A minibinder against a bacterial ferredoxin

The starting design is a helical minibinder of 94 residues: SLRIDRFLERFDRIARGQDPRLRREIRRDQREFFEMLESPEGPRSFEEIVRHVENIMRKLRELFRNDPEARHRAKQLFSRESIFLIRRWRARNQ

Its target is a bacterial ferredoxin: MLVTFKKSGRSVDWTQSSYSLLEFAEEQGLSPAFSCRAGICSTCKTRLISGEVDYFEEPLDEPEAGEALLCCSKPLTDVVLDL

The predicted pose of the binder on its target:
């Protein structure tokens, strides 16, 4: 699966060793917004330009369509993030 | 409560072999946070809850800095229990 960071102009293959899209983005040298890292505060909410994500822990509040909470999600498909 | 005791038993298993001082500190912080959420007086605001979560998550990342798999498991365990209790807190305060 391919994760594209649109603003940064990067596309990187998703690795099984990454535990969330937030951590994956940080591993690529990006600094996405976050606060709680726990699916509670929604500060890591990021525009999901295309693709779908899976939440390995259900967030307190579901994000809107076209958004993803990076700290508690992983890609289900190739994804394009507004990062 | 029985639920908090079960949580702390699971945390202890994940944290086995980690720094005992920081482990005890985080264990205490987690228990106190969950007890606050169950309390009739409870937290005064959602912002207060988030500050507690941020502090505990920061300490969890430090405790497990050399074990990302255990860090992920501890994060999942803490997040799941927190969200369960926060939902109950919200229901009581409507």
């Amino acid at each position: 699966m391919l994760v594209t960071f649109k603003k940064s102009g990067r596309s990187v293959d998703w690795t099984q060793s990454s535990y969330s899209l937030l951590e994956f983005a940080e591993e690529q040298g990006l600094s996405p917004a976050f606060s709680c890292r726990a699916g509670i505060c929604s500060t890591c909410k990021t525009r999901l330009i295309s693709g779908e994500v899976d939440y390995f822990e259900e967030p307190l509040d579901e994000p809107e369509a076209g958004e993803a909470l990076l700290c508690c999600s992983k890609p289900l498909t190739d994804v394009v993030l507004d990062l | 409560s029985l639920r908090i005791d079960r949580f702390l038993e699971r945390f202890d298993r994940i944290a086995r072999g980690q720094d005992p001082r920081l482990r005890r500190e985080i264990r205490r912080d987690q228990r106190e946070f969950f007890e606050m959420l169950e309390s009739p007086e409870g937290p005064r605001s959602f912002e207060e809850i988030v500050r507690h979560v941020e502090n505990i998550m920061r300490k969890l990342r430090e405790l497990f800095r050399n074990d990302p798999e255990a860090r992920h498991r501890a994060k999942q365990l803490f997040s799941r229990e927190s969200i369960f209790l926060i939902r109950r807190w919200r229901a009581r305060n409507q």

The binder lays helices 3 and 4 against a site made mostly of loops. Helix 3 follows target residues S35 to C41 and reaches target E23, while helix 4 runs from target Y19 and F56 to target P59, L60 and D61. Residues belong to the binder unless marked as the target's, and the parent sequence is the best design so far. All structures, and all gains, losses and ties, are computed rather than measured.

1. Problem: State whether K75P with R87M is predicted to be favourable or unfavourable for binding. Solution: Unfavourable. In helix 4, K75 hydrogen-bonds to the backbone of target C71, and R87 to that of target P59 and L60. Neither new side chain can donate such bonds, and proline may also distort the helix.

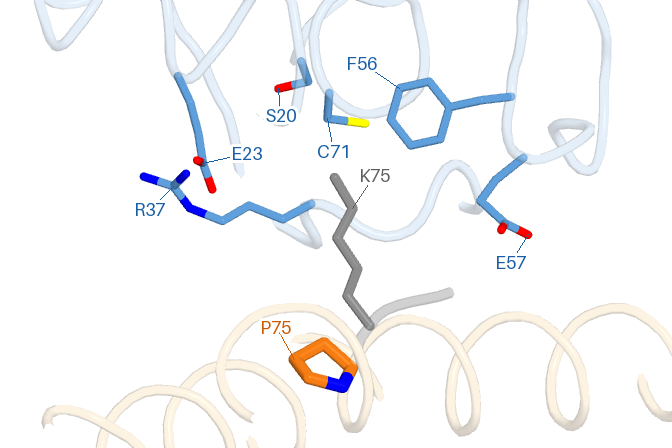
K75P near target E23, F56 and C71, with the old side chain gray, the new one orange and target residues blue. Only one of the repeated predictions is pictured each time, with dashes for its possible hydrogen bonds; only those that persist from model to model count as bonds in the text.

2. Problem: Would V50A with R87Q be expected to tighten or loosen the grip on the target? Solution: Loosen it greatly. V50, in helix 3, normally rests against target C41. Both replacements are shorter and may fail to reach their partners, but no reliable bound structure emerges to confirm this.

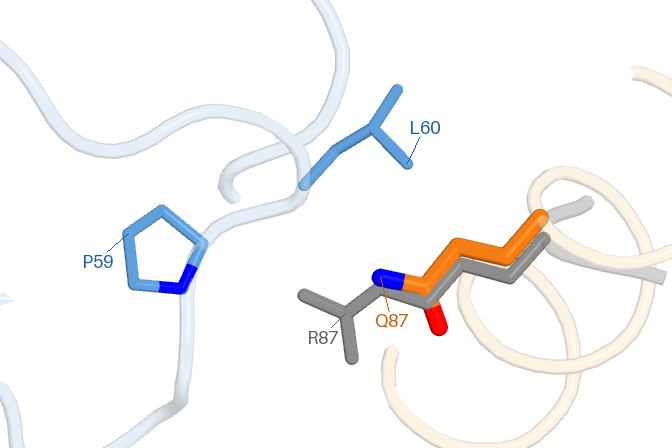
R87Q beside target P59 and L60.

3. Problem: Is the E54L, M57F variant predicted to improve on the parent sequence? Solution: No, it is a long step backward. In helix 3, E54 hydrogen-bonds to target S35, and M57 lies against target R37 and A38. Leucine cannot make that bond and a rigid ring may fit poorly, though the placement is too uncertain to tell.

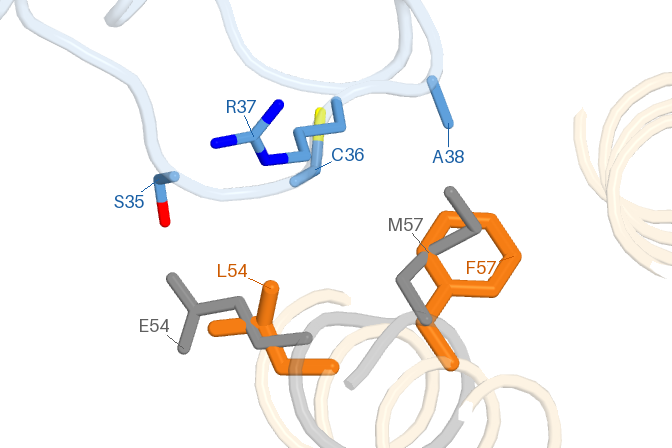
E54L and M57F along target S35, C36, R37 and A38.

4. Problem: Should S79A with R87N be avoided? Solution: Yes, predicted binding drops. A79, in helix 4, still touches target A38 but lacks the hydroxyl that bonds to its backbone. N87 only grazes target L60. Either loss of backbone bonding could be responsible.

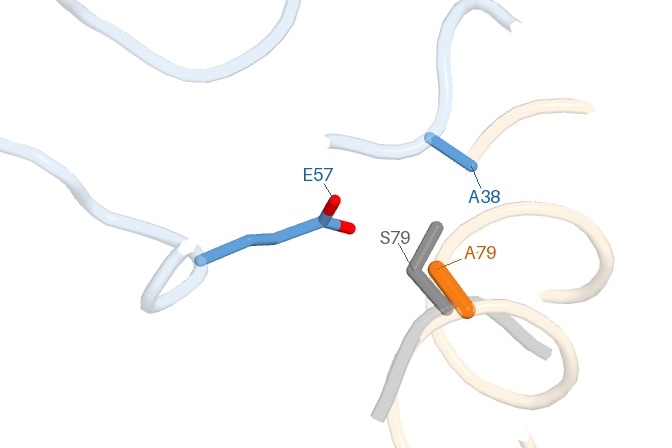
S79A with target A38 and E57.

5. Problem: State whether R61M with H72F is favourable or unfavourable for modelled binding. Solution: Neither; it looks neutral. M61, in helix 3, gives up a salt bridge to target E23 but removes a positive charge beside target R37, and K75 now pairs with that glutamate. F72, in helix 4, keeps contact with target F56 but leaves target Y19. The gains and losses may cancel.

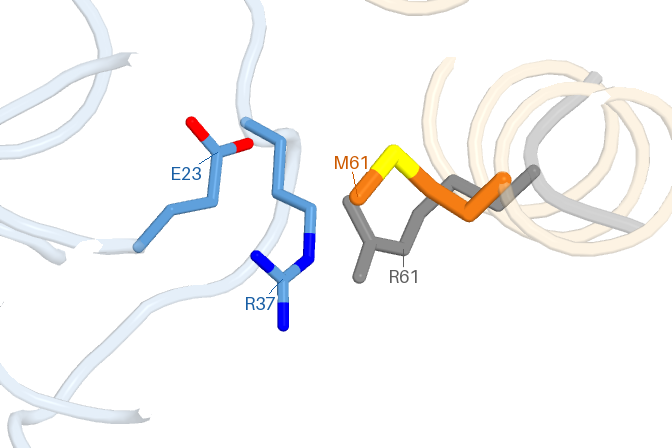
R61M beside target E23 and R37.

6. Problem: Would Q76H with R87H tighten or loosen the predicted grip? Solution: Loosen it. Position 76, in helix 4, trades contact with target F56 for a hydrogen bond to target E57, and H72 also leaves that ring. H87 leans on target L60 without arginine's backbone bonds. The new bond apparently does not cover the losses.

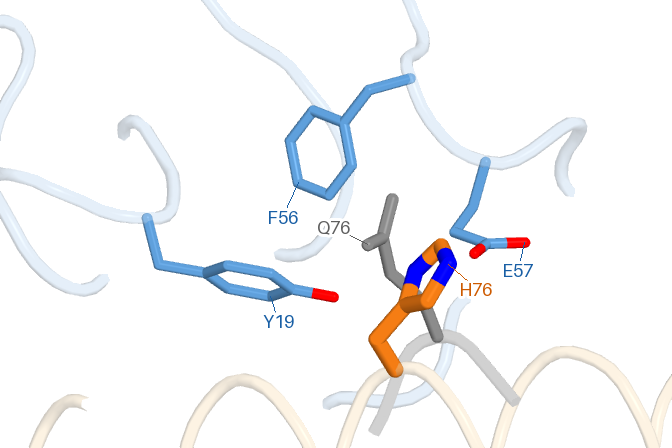
Q76H near target Y19, F56 and E57.

7. Problem: Is the F46V, S79A variant expected to improve on the parent sequence? Solution: No, it is a step backward. F46, in helix 3, covers hydrophobic target I40 and L60, whereas the smaller valine holds neither. A79 adds contact with target E57 but again loses the bond to target A38, and the R61 salt bridge also breaks.

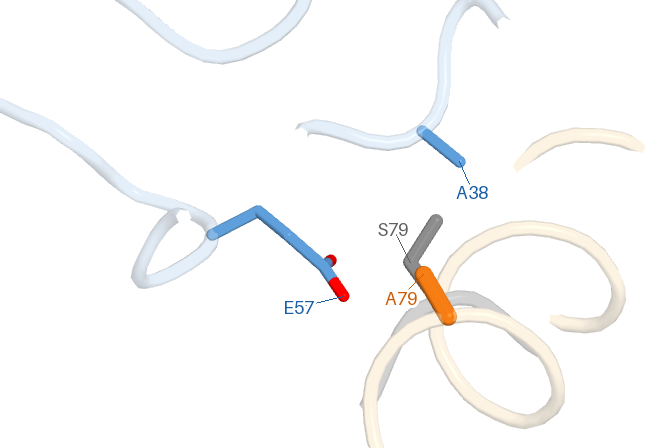
S79A alongside target A38 and E57.

8. Problem: Should K75N with R90Q be avoided? Solution: Yes, computed binding drops. N75 loses the bond to target C71. R90, in helix 4, lies along target L60 and forms a salt bridge with target D61, while Q90 merely brushes the leucine. Both replacements probably lack the necessary reach or charge.

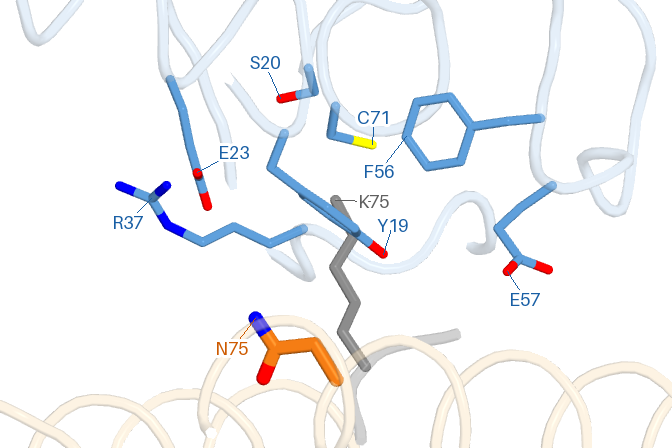
K75N among target Y19, E23, F56 and C71.

9. Problem: State whether K75I with I86W is predicted to be favourable or unfavourable. Solution: Strongly unfavourable. Isoleucine cannot reproduce lysine's bond to target C71, and tryptophan may crowd the spot where I86, in helix 4, meets target I40 and L60. With no dependable model of the complex, these remain conjectures.

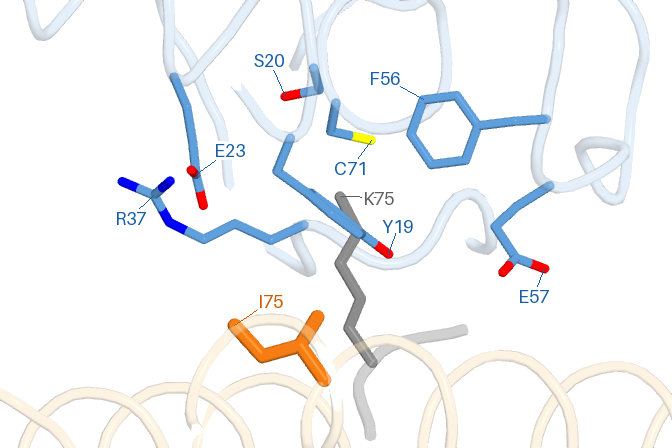
K75I among target S20, E23, F56 and C71.

10. Problem: Would F11W with P68R be expected to tighten or loosen the grip? Solution: Tighten it, and this design becomes the parent sequence. In helix 4, P68 only skims target Y19, whereas R68 forms a salt bridge with target E27. R87 also gains one with target E58. Position 11, in helix 1, has no lasting target contact before or after, so the added charge pairing is the visible explanation, though a contribution from W11 cannot be excluded.

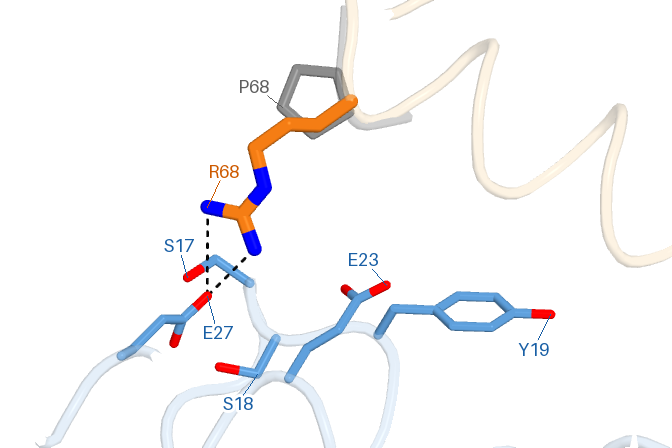
P68R near target Y19, E23 and E27.

11. Problem: Is the R61F, R68P variant predicted to improve on the parent sequence? Solution: Yes, by a wide margin. F61 lies against target E23 and R37 without arginine's charge repulsion from the latter, and R71 and K75 of helix 4 now pair with the glutamate. The restored P68 gives up target E27 and settles against target Y19. This rearrangement plausibly explains the gain, though neither substitution is tested alone. The parent sequence is now the starting design with F11W and R61F.

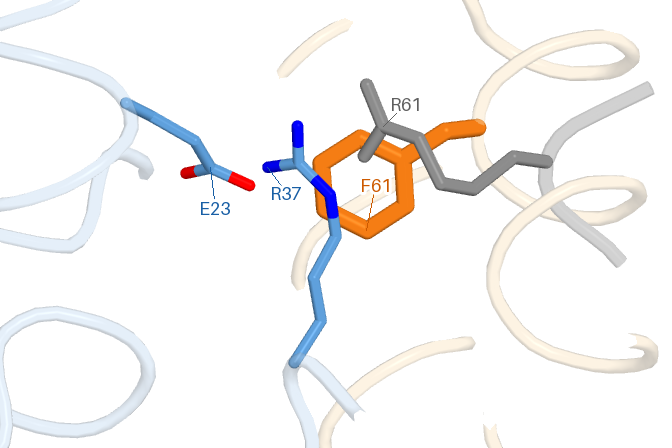
R61F against target E23 and R37.

12. Problem: Should H72F with S79A be avoided? Solution: Yes, predicted binding drops. In this parent sequence, H72 hydrogen-bonds to the backbone of target S18, and S79 to that of target A38. The replacements keep the packing but cannot make these bonds, and R71 loses its salt bridge. Shape alone seems insufficient here.

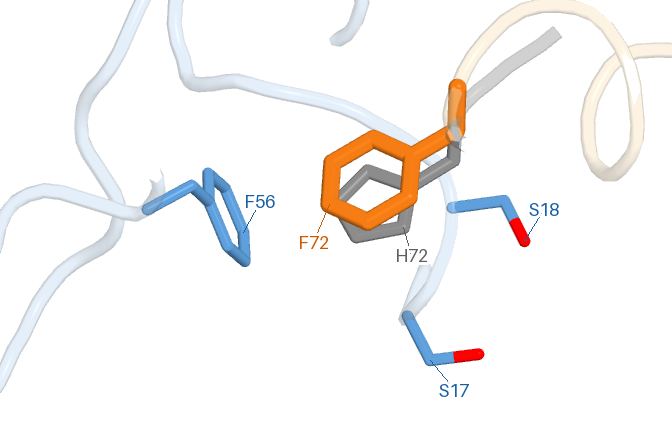
H72F beside target S18 and F56.

13. Problem: State whether Q76H with R90F is favourable or unfavourable for computed binding. Solution: Very unfavourable. H76 turns a glancing contact with target E57 into a hydrogen bond, but R80, in helix 4, loses its salt bridge to that residue. F90 cannot pair with target D61 and hardly meets target L60. The lost charge pairs probably outweigh the new bond.

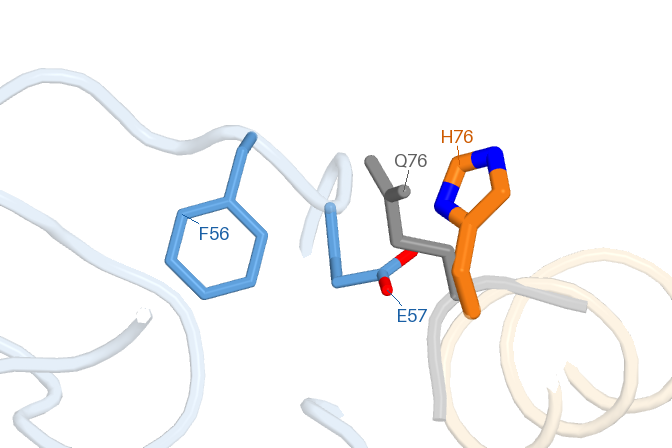
Q76H beside target F56 and E57.

14. Problem: Would R71E with R90Q tighten or loosen the modelled grip? Solution: Loosen it sharply. The salt bridges from these positions to target E23 and D61 disappear, and E71 brings negative charge toward an acidic partner. F61 and P68 also lose their contacts, suggesting that this end of the interface shifts.

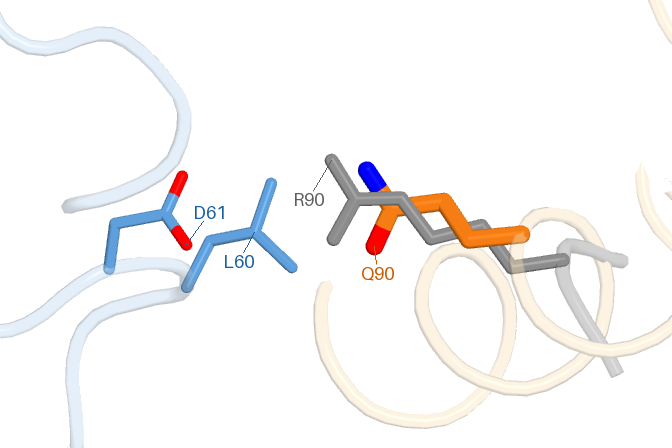
R90Q near target L60 and D61.

15. Problem: Is the I49Y, R87V variant predicted to improve on the parent sequence? Solution: No, it falls far behind. Y49, in helix 3, meets target I40 more fully than isoleucine does, but V87 cannot bond to the backbone of target P59. The K75 salt bridge and the S79 hydrogen bond also go, so the extra packing appears a poor exchange.

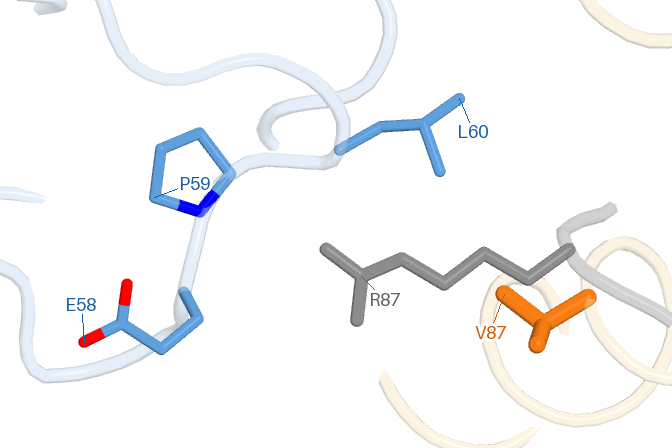
R87V near target E58, P59 and L60.

16. Problem: Should F61Y with R90K be avoided? Solution: Yes, predicted binding drops steeply. Y61 keeps the ring's contacts and adds a hydrogen bond to target E23. K90 remains positive, yet loses the salt bridge and only grazes target L60 and D61. Arginine's length and broad charged tip may matter, although a cost from tyrosine is also possible.

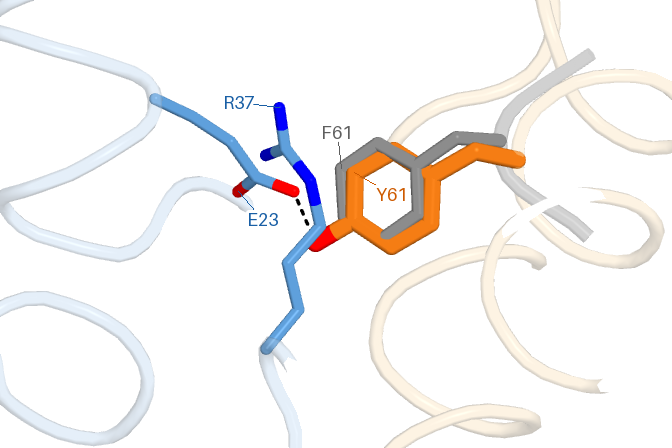
F61Y against target E23 and R37.

17. Problem: State whether E69S with R90N is expected to be favourable or unfavourable. Solution: Strongly unfavourable. Position 69, in helix 4, just swaps a faint contact with target S18 for one with target Y19. N90 lets go of target L60 and D61 altogether, which makes it the likelier cause.

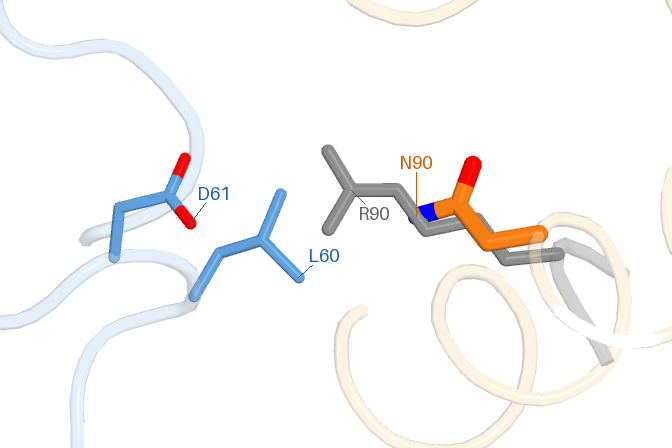
R90N near target L60 and D61.

The best design overall is design 11, carrying F11W and R61F. It is predicted to bind far better than the starting design, with a confidently modelled interface: SLRIDRFLERWDRIARGQDPRLRREIRRDQREFFEMLESPEGPRSFEEIVRHVENIMRKLFELFRNDPEARHRAKQLFSRESIFLIRRWRARNQ

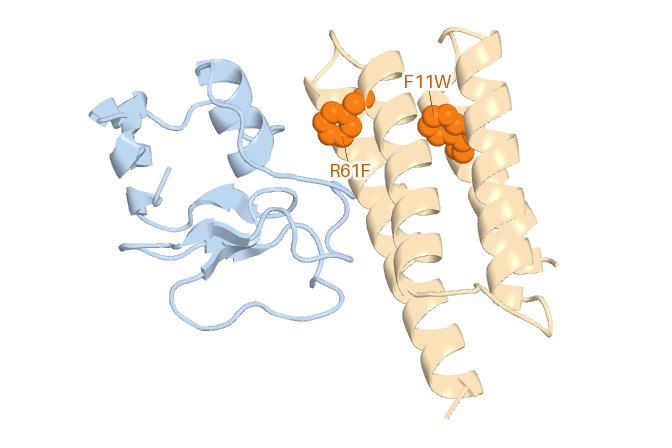
The final complex, with the target pale blue, the binder pale orange and the side chains that differ from the start as orange spheres.

What does this target want from a binder? Because substitutions come in pairs, the preferences are inferred. The predictions favour a hydrophobic middle, with F46, V50, V53, M57, I83 and I86 covering target A38, I40, C41, P59 and L60. Around it, they favour long positive side chains: R71 and K75 for target E23, R80 for target E57 and R90 for target D61. Beside target R37, they favour an uncharged ring, phenylalanine, at position 61. The backbone of the target's loops calls for hydrogen-bonding side chains, supplied by H72, K75, S79 and R87.

The predictions discourage replacing K75, R87 or R90, even with lysine at 90, and removing the hydroxyl of S79, since every design that does so fares worse. They also argue against shrinking F46 or V50, enlarging I86, or placing an acid at 71.